Researcher: The binder covers a patch where two helices, neighboring strands and their loops meet on a nitrate reductase from Hyphomicrobiales, possibly a single domain of it. The binder is a nanobody, numbered sequentially along its chain.

Target: MGLLGAFRRRPPADAAARARVAETARRLGGFGPDVTLTVNEIVCADPACPGTETVILIMSPGARSRACKVAKPLDAVTEEDVAAALEG

Starting nanobody: QLQLVESGGGLVQAGGSMRLSCAASGSIKYFEMGWHRQAPGKQRELVAAIKRDETKYDDSVKGRFTISRDNTKNTVYLQMNSLKVEDTAVYYCARGWGLDVDNADYWGQGTQVTVSS

In silico complex, binder last:
């Protein structure tokens, strides 16, 4: 009898955080399953930029895509932050 | 996904009043909400829009129509006074980004308003 657990891994921590933020945005915005939401952390290279930010890209079939920004690293994004970003 | 359902339409005499309601299945607080209308043979046109407390109206309805919202009920209203026959149309509730009507991402099914002379 062999051990079979070797083929499963925990998701990387940033993948879980991206999923959390994406699901928050989907719920707050009422976006259906045909809307694609992607969440990425971006580190600014510009010396005037204050650091890390999170970008939520919303791609609705038949409508313009929209990028929403939160001026926080991904793990610090709150529900209130997502709501403010949706409002824009 | 978000659904928008209009109600309150029907037949009304010219000079009369009517109130339309748009019930949303989710939060509308963070978005621009608007009423559009489409008369037979015409393009759909923006009638009124609201974001937070800022409102915008088409010139043809200014002073006669009032848009409002109740975020706790996820509902948008259009109070229509001094109705004219040319106000006859299907009225649609829409949600969008900013005040640009071309950026609507959800639409209701529409409610018919018929103004008789």
């Amino acid at each position: 009898m062999g051990l079979l657990g070797a083929f499963r891994r925990r998701p990387p921590a940033d993948a879980a955080a991206r999923a959390r933020v994406a699901e928050t945005a989907r719920r707050l915005g009422g976006f259906g399953p045909d809307v694609t939401l992607t969440v990425n952390e971006i580190v600014c290279a510009d010396p005037a930029c204050p650091g890390t930010e999170t970008v939520i890209l919303i791609m609705s079939p038949g409508a313009r895509s929209r990028a929403c920004k939160v001026a926080k690293p991904l793990d610090a994004v709150t529900e209130e932050d997502v709501a403010a970003a949706l409002e824009g | 996904q978000l659904q928008l359902v209009e109600s309150g339409g029907g037949l009304v005499q010219a000079g009369g009043s009517m109130r339309l309601s748009c019930a949303a299945s989710g939060s509308i607080k963070y978005f621009e909400m608007g009423w559009h209308r489409q008369a037979p043979g015409k393009q759909r046109e923006l009638v009124a829009a609201i974001k937070r407390d800022e409102t915008k109206y088409d010139d043809s309805v200014k002073g006669r129509f009032t848009i409002s919202r109740d975020n706790t009920k996820n509902t948008v209203y259009l109070q229509m006074n001094s109705l004219k026959v040319e106000d006859t149309a299907v009225y649609y509730c829409a949600r969008g980004w900013g005040l640009d009507v071309d950026n609507a991402d959800y639409w209701g099914q529409g409610t018919q308003v018929t103004v008789s002379s």

Modeller: All structures and binding changes here are computed, with none measured.

Researcher: Binder Ser27 grazes target Leu28, Arg52 forms a salt bridge with target Glu87, and Asp105 brushes target Phe31 and Ala63. What does S27R+R52F+D105G do?

Modeller: It is far inferior to the start by the score, with no reliable placement. Losing the salt bridge may matter, but the substitutions are not separated.

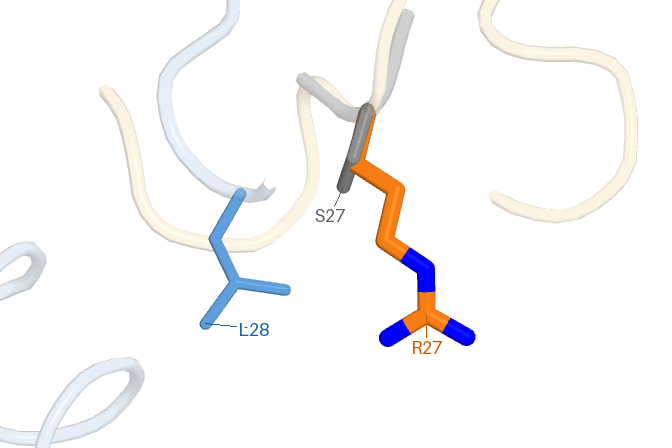
S27R overlaid on the earlier pose near target Leu28, with the old side chain gray, the new orange and the target blue. Here and below, any dashes link polar atoms that lie close in one sampled model; the text counts only contacts that most of the models share.

Researcher: And Y106E? Binder Tyr106, in CDR3, rests against target Phe31 and hydrogen-bonds to the target's Gly32 backbone.

Modeller: The calculation strongly disfavors it and yields no convincing complex. Charged glutamate probably cannot replace a ring against that nonpolar surface.

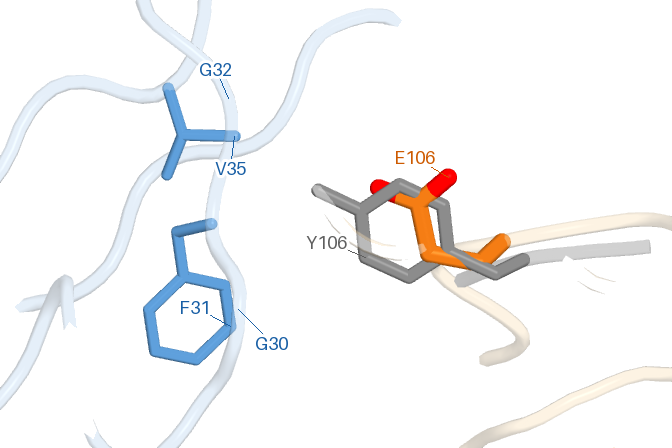
Y106E with target Gly30, Phe31, Gly32 and Val35.

Researcher: Binder Tyr30, in CDR1, lies against the target's helices at Leu28, Ala83 and Glu87. What about Y30M?

Modeller: It is about level by the score, so tyrosine stays. Methionine keeps those contacts and adds target Leu86, suggesting that a long nonpolar chain can replace the ring.

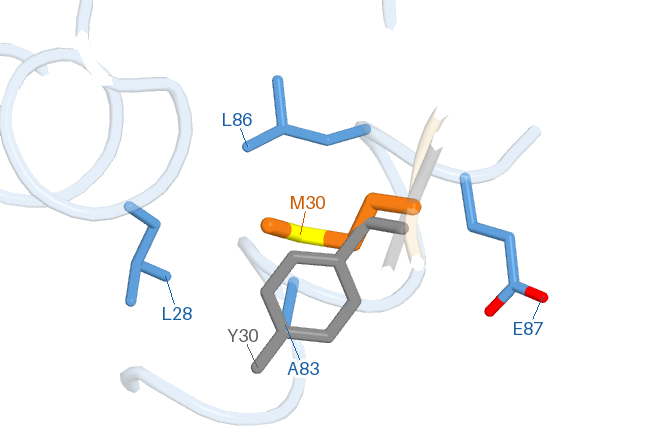
Y30M with target Leu28, Ala83, Leu86 and Glu87.

Researcher: How about M33V, at a CDR1 position without steady target contact?

Modeller: It outperforms the start in silico and becomes the current lead. Valine makes no steady contact either, so any benefit is presumably indirect, perhaps through loop support.

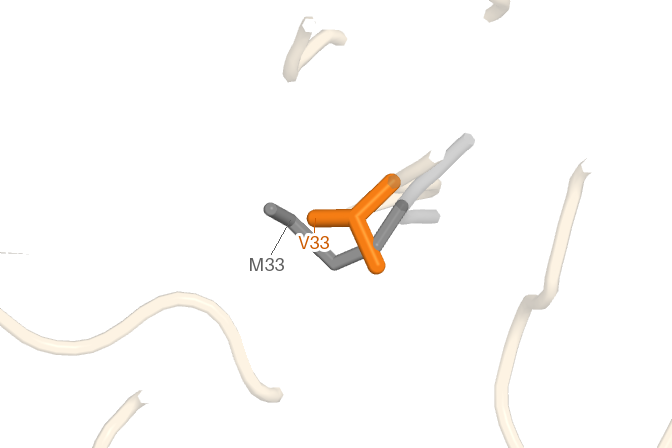
M33V, with no target residue close enough to draw.

Researcher: Binder Lys51 and Arg52, in CDR2, hold target Glu87, while binder Trp97 lies against target Phe31, Ile58 and Arg66. What follows from K51R+R52G+W97K?

Modeller: The design is far less likely to bind, by the model, and has no dependable pose. Removing a salt bridge and putting charge into a largely nonpolar site could both contribute.

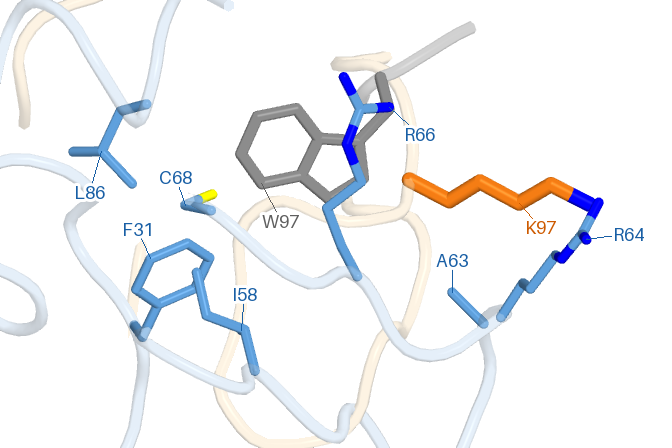
W97K overlaid on the earlier pose, near target Phe31, Ile58 and Arg66.

Researcher: In the current lead, binder Tyr30 touches target Leu28, Ala83, Leu86 and Glu87. How does Y30R fare?

Modeller: It underperforms badly in silico. Arginine keeps target Ala83 and Glu87 but loses both leucines, and binder Phe31 parts from target Phe31. Nonpolar coverage seems more valuable here than a charge complementing the glutamate.

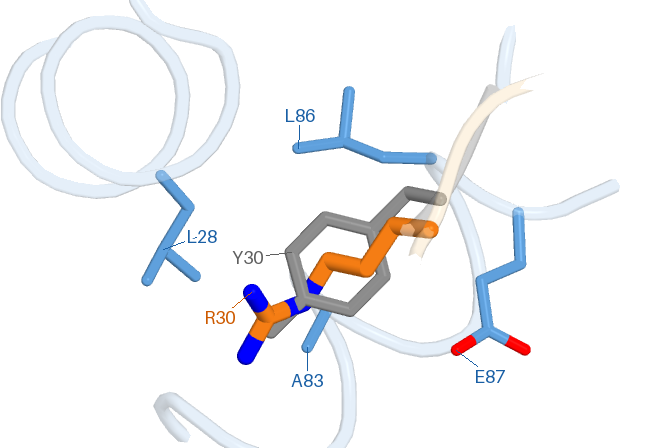
Y30R with target Leu28, Ala83, Leu86 and Glu87.

Researcher: K29V+Y30F+V101Y changes that tyrosine along with binder Lys29 and Val101, which skim target Glu87 and Gly62 respectively. What happens?

Modeller: It is predicted to impair binding greatly. Phenylalanine keeps the tyrosine's partners and Val29 still skims the target, while Tyr101 has no steady contact and binder Leu2 loses its packing against target Gly30. These modest shifts do not explain so large a drop.

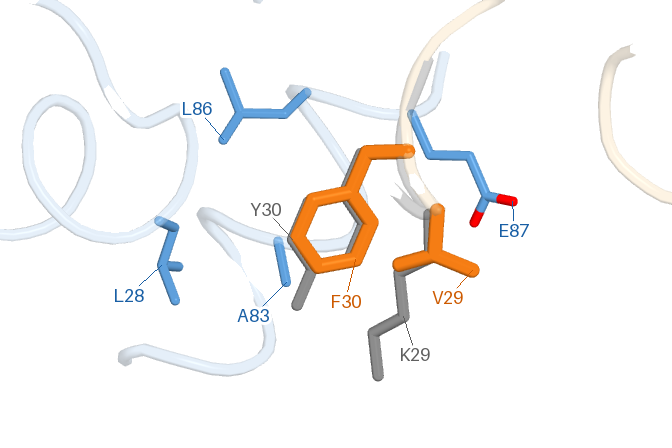
Y30F and K29V with target Leu28, Ala83, Leu86 and Glu87.

Researcher: What about Y30I alone, against the same helical patch?

Modeller: By the score, it is much inferior. Isoleucine misses target Leu28, and the binder and target Phe31 rings separate. Given methionine's result, reach and shape probably matter as well as hydrophobicity.

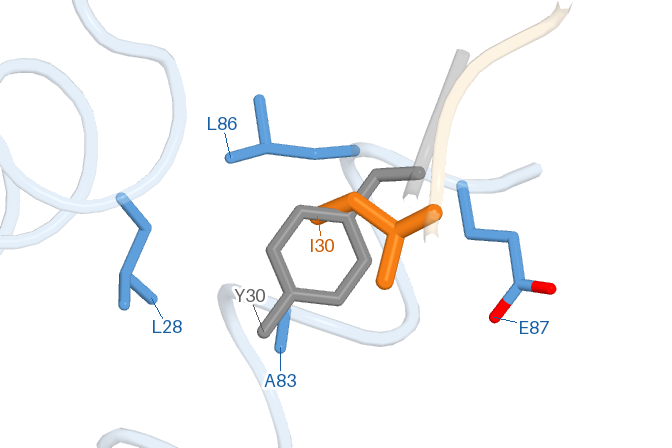
Y30I with target Leu28, Ala83, Leu86 and Glu87.

Researcher: Binder Asp105 only brushes target Phe31, Ser60 and Ala63. What does D105Y do?

Modeller: It is heavily disfavored by the calculation, and its placement is uncertain. The ring may not fit, or aspartate may help shape CDR3.

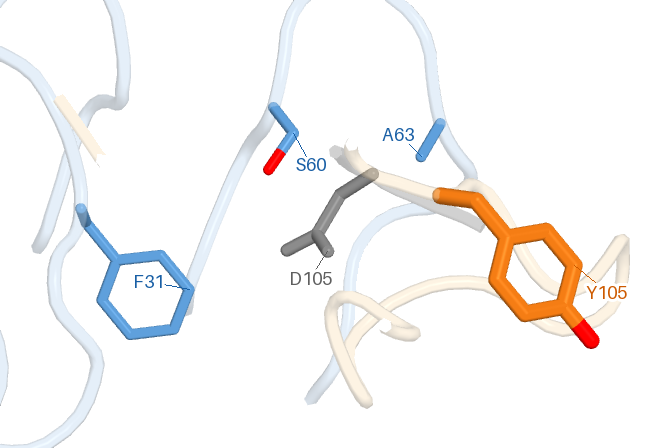
D105Y overlaid on the earlier pose, near target Phe31, Ser60 and Ala63.

Researcher: And Y30V+V101N+N103D? Binder Tyr30 covers the helices, while Val101 and Asn103 lightly touch target Gly62 and Arg64.

Modeller: It underperforms the current lead by a wide margin in silico. Binder Asp103 gains a salt bridge to target Arg64, but Asn101 has no steady partner and Val30 retains only target Glu87. Valine is plausibly too short, though it is not tested alone.

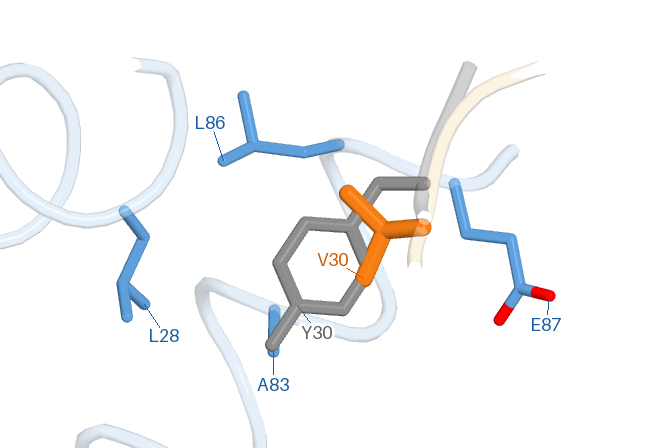
Y30V with target Leu28, Ala83, Leu86 and Glu87.

Researcher: Y30H+W97Q+N103G replaces the rings on the target's helices and strands, plus the asparagine beside target Arg64. How does it compare?

Modeller: Binding is much less likely, by the model. Binder His30 and Gln97 hydrogen-bond to target Glu87 and Arg66 respectively, and binder Asp100 pairs with target Arg64. However, the replaced rings' contacts with target Leu28, Leu86, Phe31 and Ile58 vanish. The polar gains apparently cannot compensate.

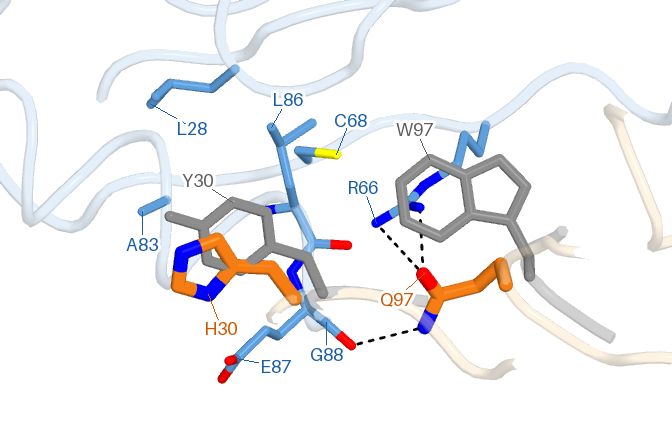
W97Q and Y30H with target residues including Leu28, Arg66, Leu86 and Glu87.

Researcher: What of Y30F+V101T+D105S, changing the helix-covering tyrosine and the light contacts around target Gly62 and Ala63?

Modeller: The calculation disfavors it sharply, giving no trustworthy pose. Every design replacing binder Asp105 shares that result, which casts suspicion on D105S without isolating it.

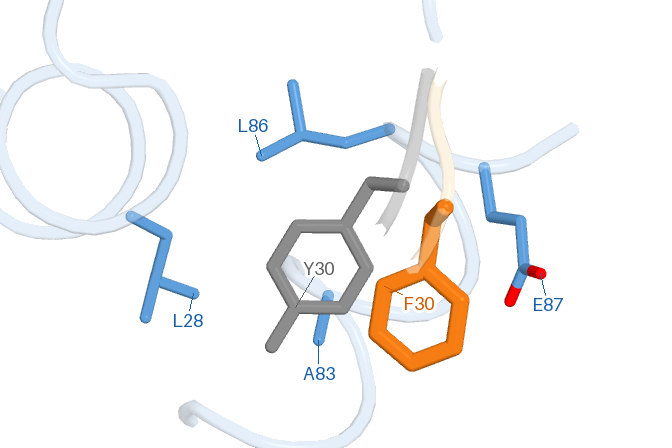
Y30F overlaid on the earlier pose, near target Leu28, Ala83, Leu86 and Glu87.

Researcher: Binder Phe31 sits against target Gly29 and Phe31. What happens with F31I?

Modeller: It is predicted to impair binding severely, and no clear arrangement emerges. A branched aliphatic chain probably cannot reproduce the flat ring's fit.

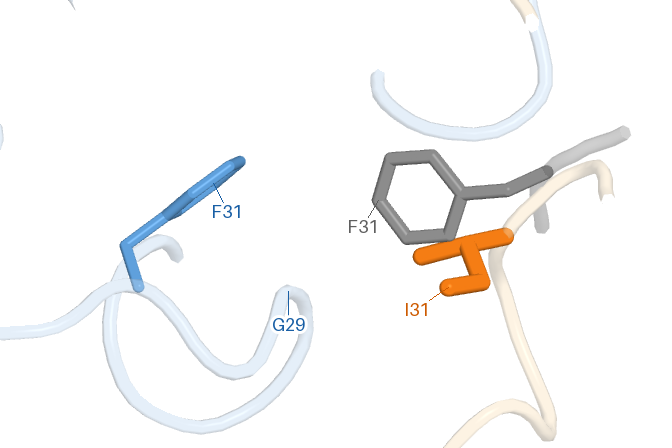
F31I with target Gly29 and Phe31.

Researcher: Binder Ser27, Asn103 and Ala104 graze target Leu28, Arg64 and Ala63 respectively. What about S27G+N103D+A104I?

Modeller: It is superior by the score and becomes the current lead, retaining M33V. Binder Asp103 forms a salt bridge with target Arg64, Gly27 skims target Leu28 through Gly30, and Ile104 still only grazes target Ala63. Charge pairing or altered loop shape could be responsible.

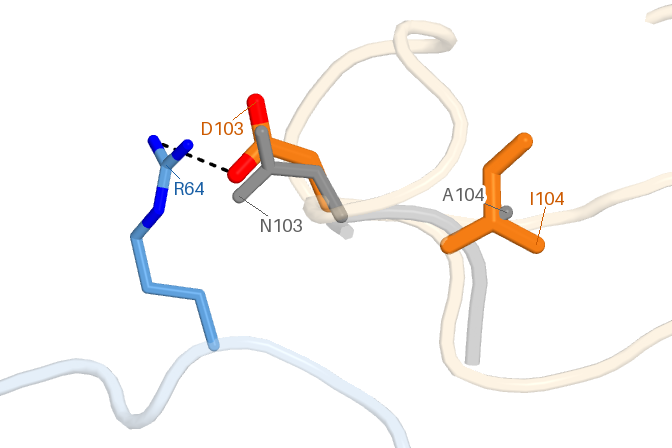
N103D and A104I with target Arg64.

Researcher: How does D103N fare, reverting the residue paired with target Arg64?

Modeller: Predicted binding is essentially unchanged, so aspartate stays. Asparagine only brushes target Arg64, and binder Asp102 also loses its salt bridge there. Those bridges appear dispensable, pointing to S27G, A104I or both for the earlier gain.

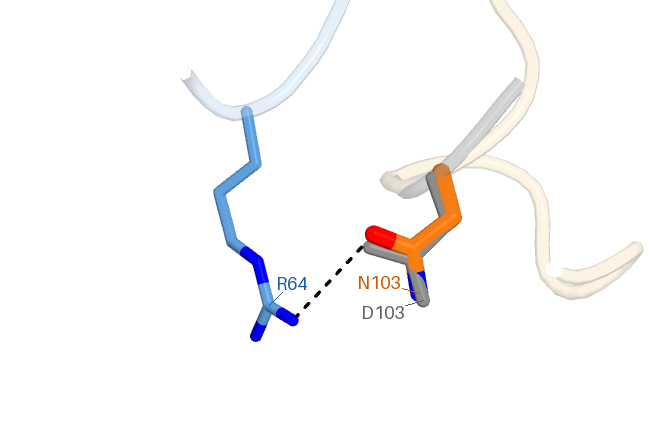
D103N with target Arg64.

Researcher: Y30Q+I104L+Y106S alters the binder's contacts with the target's helices, Ala63, and Phe31 and Gly32, respectively. What is the result?

Modeller: It greatly underperforms in silico, without a credible pose. Losing both tyrosines is a likely cause, consistent with the single polar replacements at those positions.

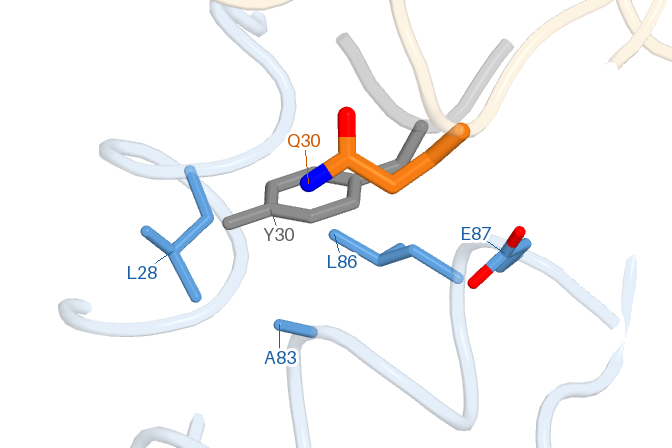
Y30Q with target Leu28, Ala83, Leu86 and Glu87.

Researcher: Binder Val101 now has no steady target contact. And V101L?

Modeller: The calculation has no real preference, and valine stays. Leucine also finds no steady partner, which may explain the tolerance.

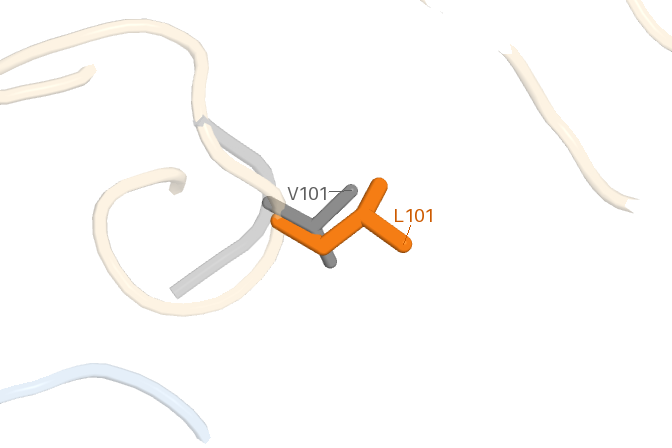
V101L, with no target residue close enough to draw.

Researcher: Binder Gly27 skims the target around Gly29, Trp97 now touches target Phe31, Ile58, Arg66, Cys68 and Leu86, and Asp102 holds target Arg64 by backbone and side chain. What does G27S+W97L+D102S do?

Modeller: It is far inferior by the score. Binder Leu97 contacts only target Arg66, Ser102 keeps just the backbone bond, and Ser27 grazes only target Leu28. Binder Tyr30 and Phe31 lose contacts too. Leucine probably underfills the tryptophan's site, although the other substitutions may contribute.

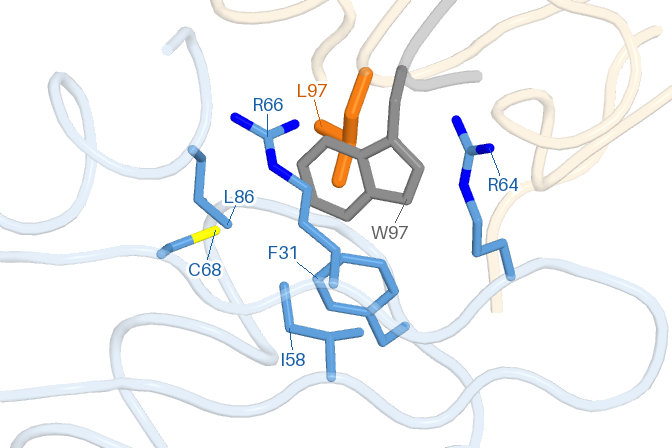
W97L with target residues including Phe31, Ile58, Arg66, Cys68 and Leu86.

Researcher: What about F31R, replacing the binder ring against target Gly29 and Phe31?

Modeller: That design is much less likely to bind, by the model. Arginine merely brushes target Leu86 and Glu87, and binder Tyr106 leaves target Phe31. Binder Asp103 gains a salt bridge to target Arg66, apparently too little to offset the disrupted aromatic cluster.

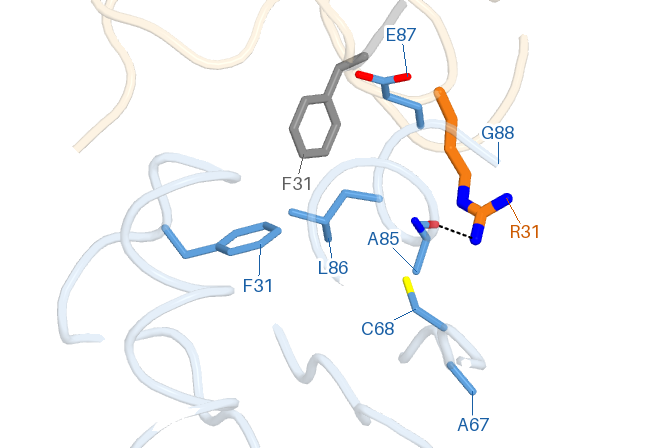
F31R with target residues including Phe31, Leu86 and Glu87.

Researcher: Which design ranks best overall?

Modeller: The current lead, S27G+M33V+N103D+A104I, far outperforms the start in silico, with moderate confidence in its predicted interface.

Its sequence: QLQLVESGGGLVQAGGSMRLSCAASGGIKYFEVGWHRQAPGKQRELVAAIKRDETKYDDSVKGRFTISRDNTKNTVYLQMNSLKVEDTAVYYCARGWGLDVDDIDYWGQGTQVTVSS

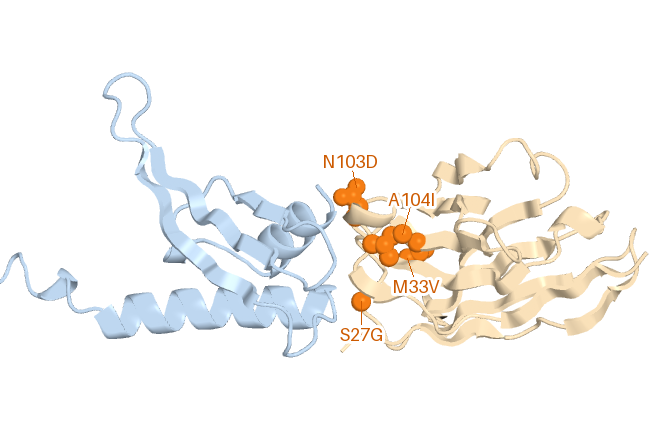
The final complex, with the target pale blue, the binder pale orange and side chains differing from the start as orange spheres.

Researcher: What does this target want from a binder?

Modeller: The predictions favor aromatic residues around target Phe31: binder Phe31, Tyr106 and Trp97, although the tryptophan is only replaced alongside other substitutions. At binder position 30, they favor tyrosine or methionine reaching both target Leu28 and Leu86. Around this core, binder Lys51 and Arg52 hold target Glu87, while binder Leu2 and Arg95 hydrogen-bond to the target's backbone, though their individual contributions are untested.

The calculation also favors binder Val33 and keeping Asp105, and it accepts leucine at 101 or asparagine at 103. It disfavors charged or short branched side chains at binder positions 30 and 31, glutamate at 106, and trading nonpolar coverage for extra hydrogen bonds or salt bridges.